# Fitting a minibinder to ribosomal protein uS7

The target was uS7, a protein of the small ribosomal subunit, from Chloroherpeton thalassium.

Target sequence: MRRKAASKRLTLTDQRFNDEIIYRLINAVMIDGKKSVATKVVYDAMDIVGEKSEESALDVFHKAMTNISPVVEVRGKRVGGATYQIPMEVRAERRVALALRWLKKYSESRSGKSMATRLAAEILDASNSQGSAVKKREEVHKMAEANKAFSHFRF

The site combined a strand region with the helix and aromatic tail at the end of the chain. The binder was a three-helix protein of 71 residues.

Starting binder: SYEEFLSMTPEEGKLFTALSQLMVKIYLELKAKFEAEGGSEEEFEAAFHKAFLKARKVYKKKMAKIQAANQ

A model of the two together, with the target as the first chain:
Amino acid sequence: MRRKAASKRLTLTDQRFNDEIIYRLINAVMIDGKKSVATKVVYDAMDIVGEKSEESALDVFHKAMTNISPVVEVRGKRVGGATYQIPMEVRAERRVALALRWLKKYSESRSGKSMATRLAAEILDASNSQGSAVKKREEVHKMAEANKAFSHFRF
Amino acid sequence: SYEEFLSMTPEEGKLFTALSQLMVKIYLELKAKFEAEGGSEEEFEAAFHKAFLKARKVYKKKMAKIQAANQ
């Protein structure tokens, strides 16, 4: 029986950092298939991050992604028109997807002139466990904790 | 419990879900208040338990009405 080796997987990376998660961020930011515009936004943001940090921009970015990535969430199960709320561990692939979604969403919500500036600010805040994307993670975790705590009570 | 939920009629399940979601909301509100005001964990647990007992009374009363209406 033959197993697939990790070297057989297609891993798509960006051209500047050779990083899979940066590649995915470019795709998440992309509007109307305009990949070159999204790439410039992300790379300009990374330039700003690098200027404002003593660590490399890529290291700061991955720290931010870790701090945004949720480990638990609440999932609903539908039974007969009603929904039972279940706290569940978040699968690894979904953790990255949610972190990128929140990073984009909360960067877009910031005040500031350019998307690059707003994205850089959110990345920097998240690397220090601050900012709206990290707050979203904590909200999701608190909801999961509340559902877990209540599951031990019986009506 | 999930097993109890699986045995419920749709009407029973909707009541359980509504009160469960309310209890989660109350838990989060009390927890935030506890953290902001510096109260003890014992005070938080007592406040939540008091709210839970009120919700259980409402749940049992409404559940009994649903079950009586079904037979």

Every structure and outcome here was computed, and none was measured. All mutations were in the binder, and residues numbered above 71 belong to the target.

At the start, the binder's first helix lay against Val79 and Tyr84. Its second ran along the target's helix, from Lys142 to Phe150, and its third met the tail, Phe153 to Phe155.

## Variant 1

Thr17 to Val, Phe52 to Trp and Arg56 to Tyr were predicted to destabilize the complex. Thr17 had hydrogen-bonded to the Thr83 backbone, which valine's side chain cannot do, and larger rings may have crowded the tail. The variant's placement was uncertain, so both explanations were tentative.

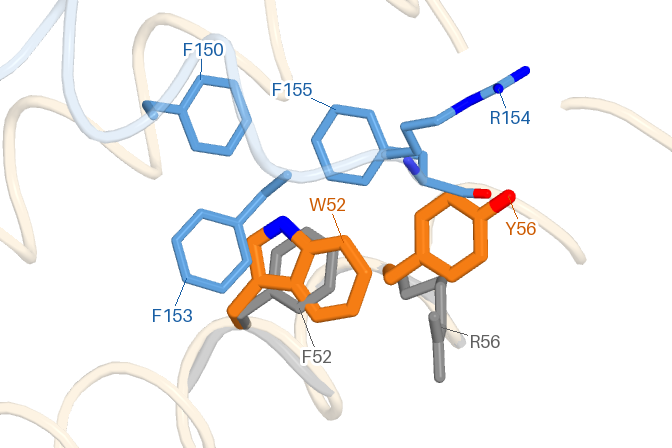
Phe52 to Trp and Arg56 to Tyr, overlaid on the earlier pose, with old side chains gray, new ones orange and target residues Phe150, Phe153, Arg154 and Phe155 blue. Only one of the repeated predictions is pictured each time, with dashes for its possible hydrogen bonds; some don't hold up in repeat predictions, and the text doesn't count them.

## Variant 2

With Thr17 to Leu, Leu19 to Ala, Tyr27 to Leu and Phe52 to Val, the modelled interaction got weaker. No reliable arrangement emerged. Three mutations shrank side chains that had covered the target's helix and tail, plausibly costing hydrophobic contact.

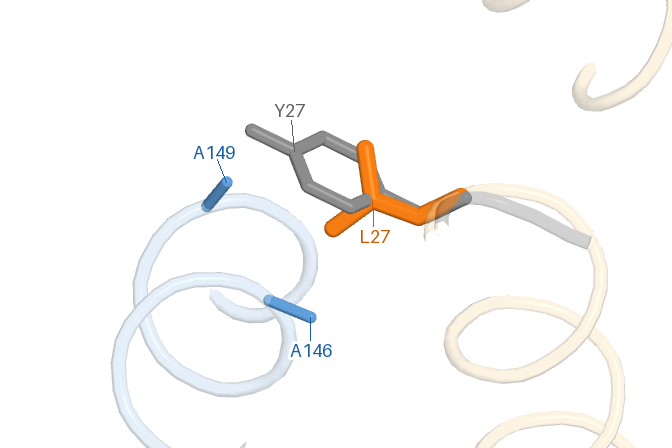
Tyr27 to Leu, overlaid on the earlier pose, beside Ala146 and Ala149.

## Variant 3

Ser1 to Val, Lys14 to Ser, Phe48 to Tyr and Arg56 to Asp also weakened the modelled interaction, leaving the binder's position unresolved. Ser1 and Lys14 had been peripheral, whereas Phe48 had touched Phe153 and Arg56 had lain along Phe155. Short, negative aspartate may have suited that aromatic surface poorly.

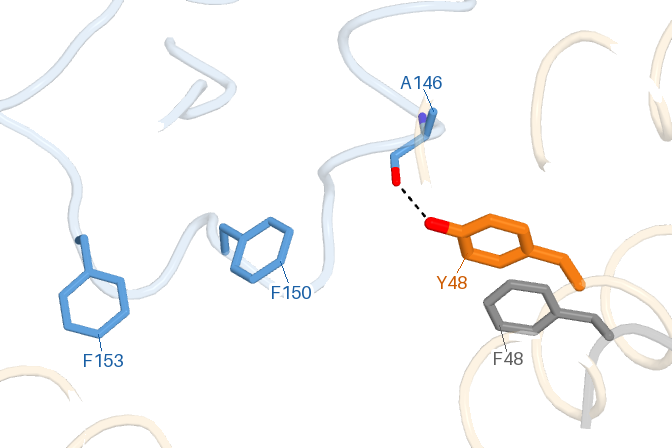
Phe48 to Tyr, with Ala146, Phe150 and Phe153.

## Variant 4

Together, Leu6 to Tyr, Phe16 to Tyr and Tyr27 to Glu were predicted to destabilize the complex. The original residues had met largely nonpolar surfaces: Val79, the Tyr84 and Phe155 rings, and Ala146 and Ala149, respectively. Added polarity may have been unwelcome, though the docking was too uncertain to tell.

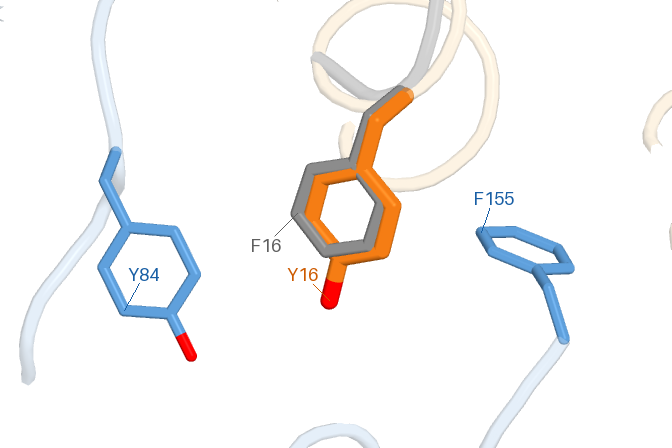
Phe16 to Tyr, overlaid on the earlier pose, with Tyr84 and Phe155.

## Variant 5

Gly13 to Met, on its own, made the modelled interaction weaker. Gly13 had only grazed Ala82, and the variant found no dependable fit. Perhaps this close approach left no room for a long side chain. The starting binder remained the best design so far.

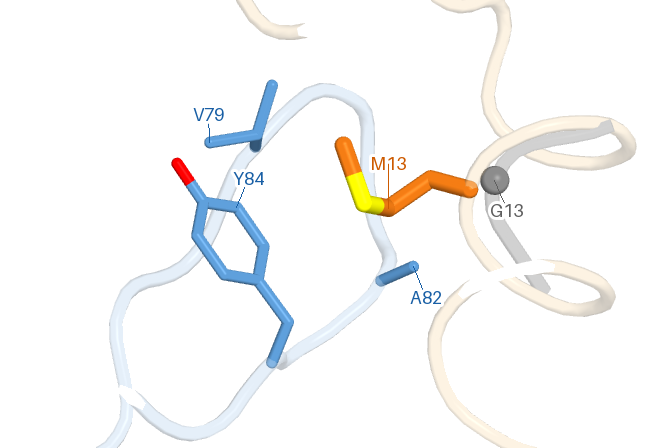
Gly13 to Met, with Val79, Ala82 and Tyr84.

## Variant 6

Ser20 to His was predicted to stabilize the complex, and this became the best design so far. Serine had touched only Phe150. Histidine kept that contact, reached Gln85 and hydrogen-bonded to Asn147, suggesting that a longer polar side chain could bridge the target's strand and helix.

Nearby, Phe16 and Leu19 gained contact with Phe150, and Tyr27 bonded to Glu145. Thr17 lost its backbone bond, and Phe52 left Phe150 and Arg154.

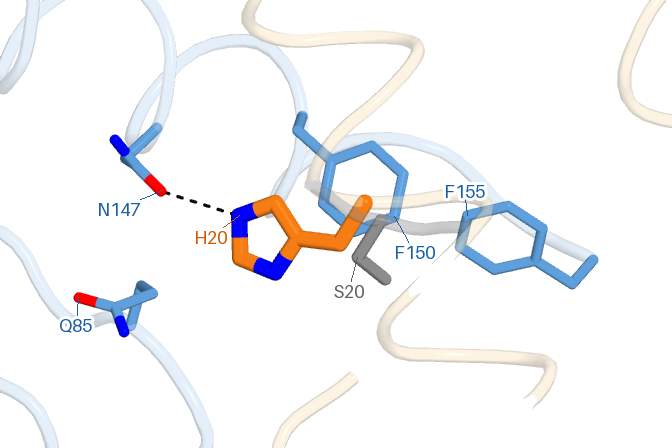
Ser20 to His, with Gln85, Asn147, Phe150 and Phe155.

## Variant 7

Phe16 to Lys, Thr17 to Val, His20 to Gln and Arg56 to Lys left the modelled interaction about the same and were not kept. Gln20 preserved the Asn147 bond and added one to the Gln85 backbone, while Lys56 retained arginine's contacts. Lys16 lost Phe150, but Val17 settled against Ala82, Thr83 and Tyr84, so gains and losses may have cancelled.

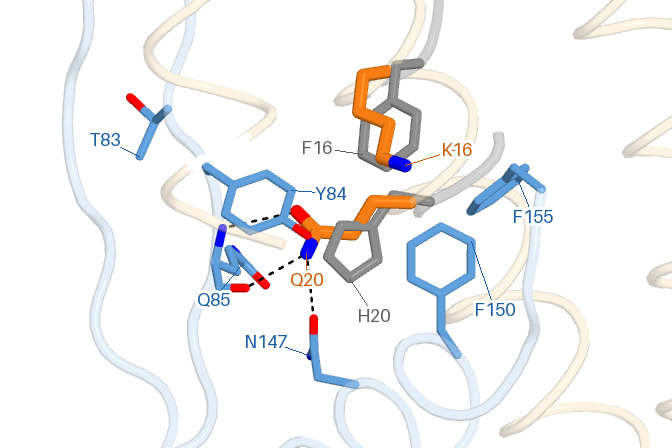
His20 to Gln and Phe16 to Lys, with target residues including Tyr84, Gln85, Asn147 and Phe150.

## Variant 8

Predicted stability hardly changed with Phe5 to Val, Leu19 to Trp and Lys60 to Arg, so the best design so far stood. Val5 held Val79 and Tyr84 but gave up Ala82 and Thr83. Trp19 met Phe150 and Phe155, as leucine had. Where lysine had merely brushed Phe155, Arg60 hydrogen-bonded to its backbone.

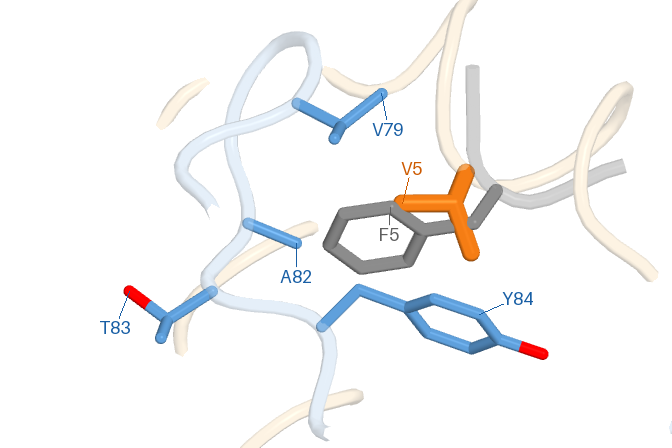
Phe5 to Val, with Val79, Ala82, Thr83 and Tyr84.

## Variant 9

Glu4 to Tyr, Phe16 to Asp, Tyr27 to Leu and His49 to Met were predicted to destabilize the complex severely. The binder could not be placed reliably. Aspartate would put a negative charge among Tyr84, Phe150 and Phe155, and Leu27 could not keep the Glu145 hydrogen bond. Either might have contributed.

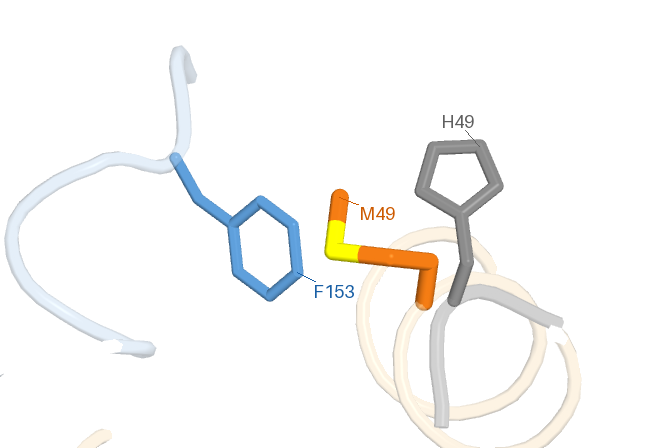
His49 to Met, overlaid on the earlier pose, beside Phe153.

## Variant 10

With Leu19 to Trp alone, the modelled interaction got much weaker. Tryptophan still touched Phe150 and Phe155, but the binder's Phe52 and Tyr59 both lost Phe155, despite gains elsewhere. Since variant 8 had tolerated this mutation, its effect apparently depended on the accompanying residues.

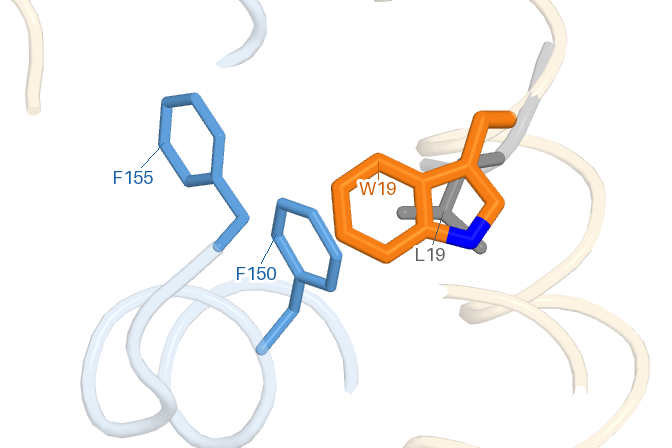
Leu19 to Trp, with Phe150 and Phe155.

## Variant 11

A large predicted destabilization followed Ser1 to Asn, Phe5 to Leu and Tyr27 to Pro, with no trustworthy model of the complex. Variant 8 had accommodated a smaller residue at position 5. Proline was the likelier culprit, since it disrupts helices and removed the ring lying against Glu145, Ala146 and Ala149.

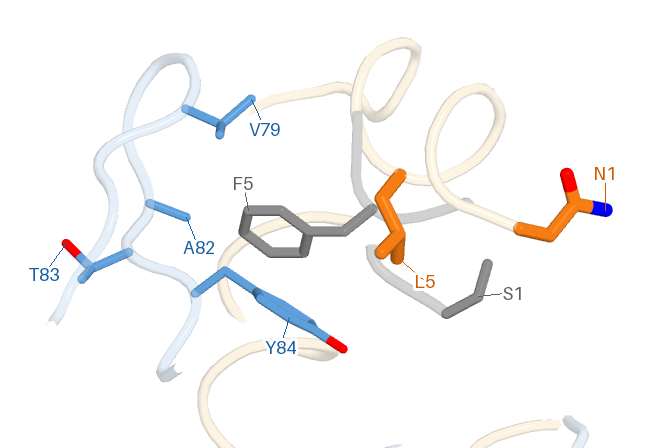
Phe5 to Leu and Ser1 to Asn, overlaid on the earlier pose, with Val79, Ala82, Thr83 and Tyr84.

## Variant 12

Leu19 to Phe, His20 to Lys and Lys25 to Pro made the modelled interaction weaker. Lys20 bonded to the Gln85 backbone but lacked histidine's link to Asn147, and Phe19 lost Phe150. Pro25 made no lasting target contact, but may have distorted its helix, where Val24 and Leu28 also lost contacts.

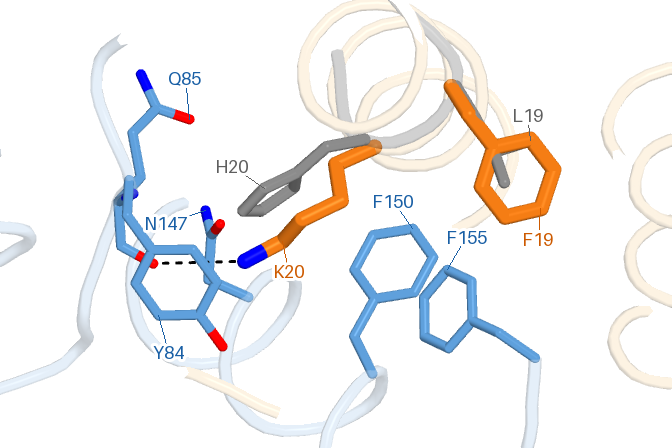
His20 to Lys and Leu19 to Phe, with Tyr84, Gln85, Asn147, Phe150 and Phe155.

## Variant 13

The combination of Thr17 to Ile, His20 to Ala, Val24 to Met and Leu28 to Val was predicted to destabilize the complex greatly. Its geometry was unresolved. Alanine could not supply the Asn147 hydrogen bond, and resizing Val24 and Leu28 may have spoiled their fit against Met143 and Ala146.

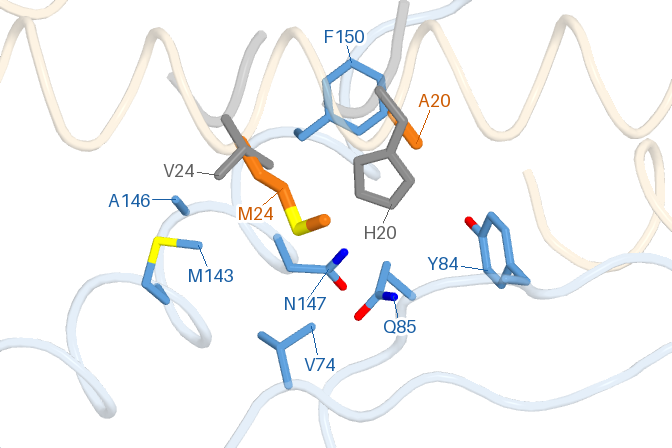
His20 to Ala and Val24 to Met, with target residues including Met143, Ala146, Asn147 and Phe150.

## Variant 14

With Leu19 to Trp, Phe48 to Tyr and Lys60 to Arg, the modelled interaction got stronger, and all three entered the best design so far. Trp19 kept leucine's partners, Tyr48 shifted from Phe153 toward Ala149, and Arg60 bonded to the Phe155 backbone.

Phe52 and Tyr59 lost Phe155 here too, so that loss alone could not explain variant 10. Both variants that tolerated Trp19 carried Arg60, suggesting that its hold on the tail compensated, although Arg60 was never tested alone.

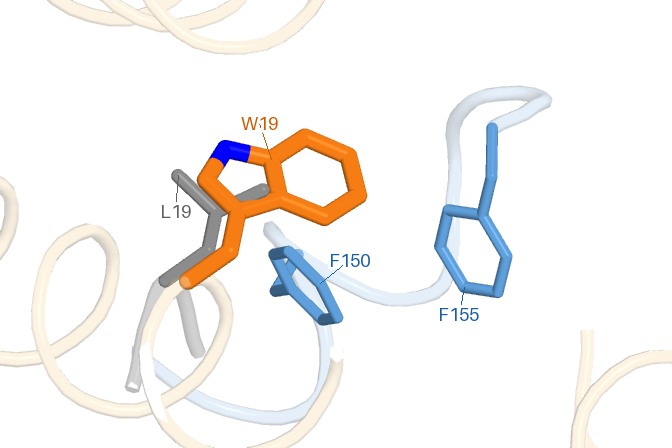
Leu19 to Trp, with Phe150 and Phe155.

## Variant 15

Pro10 to Gln, Thr17 to Tyr, Tyr27 to Phe and Arg60 to Leu were predicted to destabilize the complex. Gln10 stayed peripheral, Tyr17 met Thr83, and Phe27 kept tyrosine's contacts. Leu60 lost the backbone bond, while Phe16, Trp19 and Arg56 all lost Phe155. Despite new contacts with Arg154, this again suggested that Arg60 helped secure the tail.

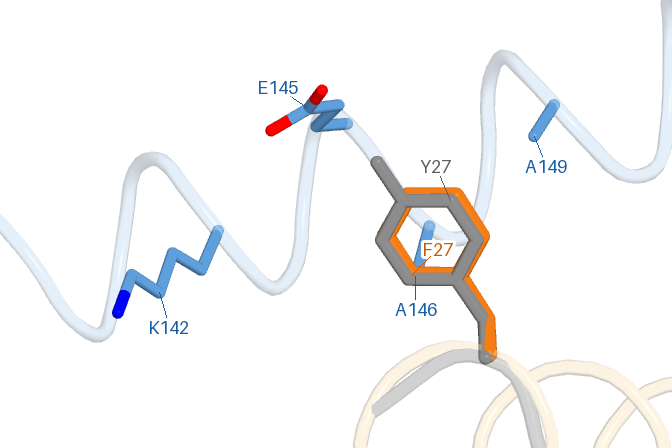
Tyr27 to Phe, with Lys142, Glu145, Ala146 and Ala149.

## Variant 16

Phe5 to Val, Thr9 to Asn, His49 to Lys and Ala55 to His strengthened the modelled interaction and were carried into the best design so far. Val5 kept Val79 and Tyr84 while releasing Ala82 and Thr83. Asn9 just reached Gly81, Lys49 touched Phe153 as histidine had, and His55 stayed clear of the target. These contacts did not explain the gain.

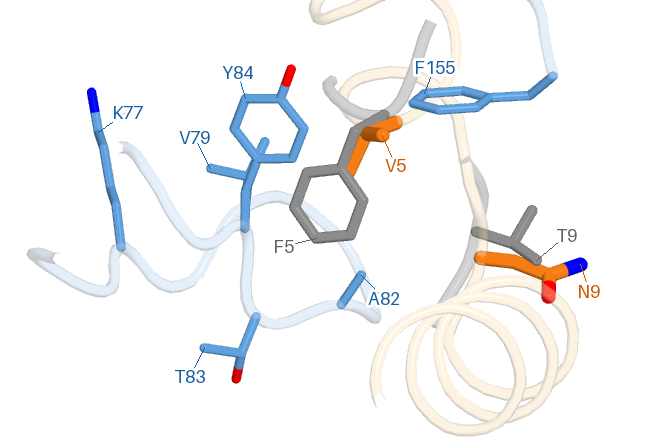
Phe5 to Val and Thr9 to Asn, with target residues including Val79, Ala82, Thr83 and Tyr84.

## Variant 17

His20 to Trp left predicted stability essentially unchanged, and histidine stayed. Tryptophan, which also has a ring NH, kept the Asn147 bond and the Gln85 and Phe150 contacts while adding Tyr84. The position evidently had room for more bulk, without a clear benefit.

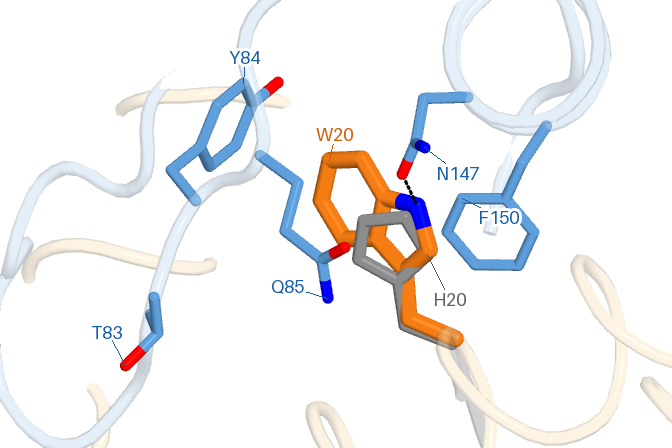
His20 to Trp, with Thr83, Tyr84, Gln85, Asn147 and Phe150.

## Variant 18

After Ser1 to Leu, the modelled interaction was about as strong as before, and serine was retained. Leucine rested against Phe155, which serine had only skimmed, but Met8 lost its backbone hydrogen bond with Gly81, possibly offsetting that contact.

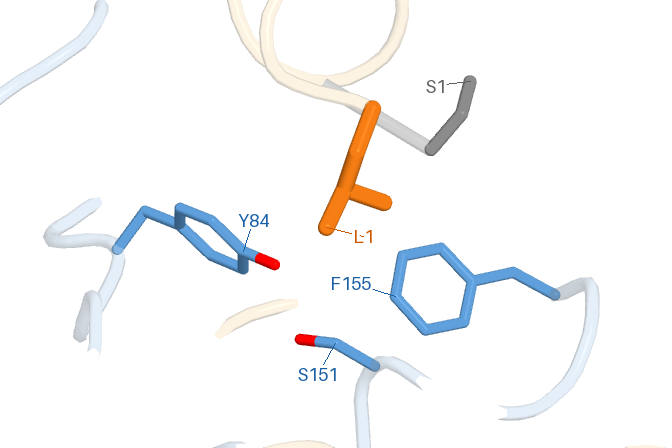
Ser1 to Leu, with Tyr84, Ser151 and Phe155.

## What this target wants from a binder

The best design overall was variant 16, which included the mutations of variants 6 and 14. Its interface was confidently modelled, and its predicted interaction was far stronger than the starting binder's.

Final binder: SYEEVLSMNPEEGKLFTAWHQLMVKIYLELKAKFEAEGGSEEEFEAAYKKAFLKHRKVYRKKMAKIQAANQ

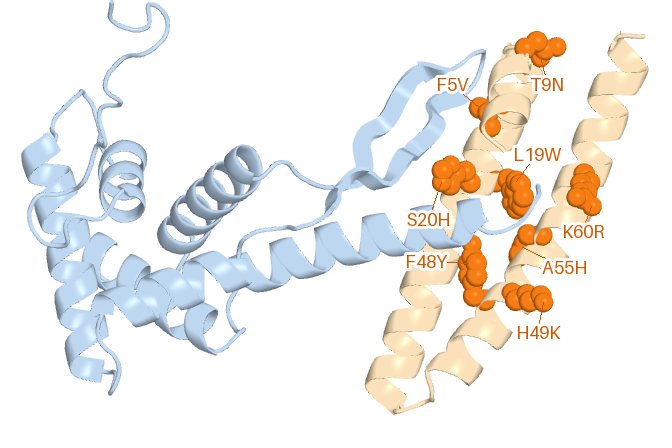
The final complex, with the target pale blue, the binder pale orange and side chains that differ from the start as orange spheres.

The predictions favored a side chain at binder position 20 that could touch Phe150 and hydrogen-bond to Asn147. Histidine improved on serine, and tryptophan or, among other mutations, glutamine did about as well. Around the aromatic tail, they favored Phe16, Trp19, Tyr48 and Phe52, with Arg56 and Arg60 bonding to the backbone. Trp19 was acceptable only in variants that also had Arg60.

Along the target's helix, the favored design retained hydrophobic Met23, Val24 and Leu28 and the ring of Tyr27, with Glu35 forming a salt bridge to Lys142. On the strand, Tyr2, Val5 and Leu6 covered Val79 and Tyr84.

The predictions argued against methionine at position 13 and against introducing Trp19 alone. Less directly, because other mutations came with them, they disfavored proline in the middle of the second helix, negative charges at positions 16, 27 or 56, and loss of the hydrogen bonds to Asn147 or Phe155.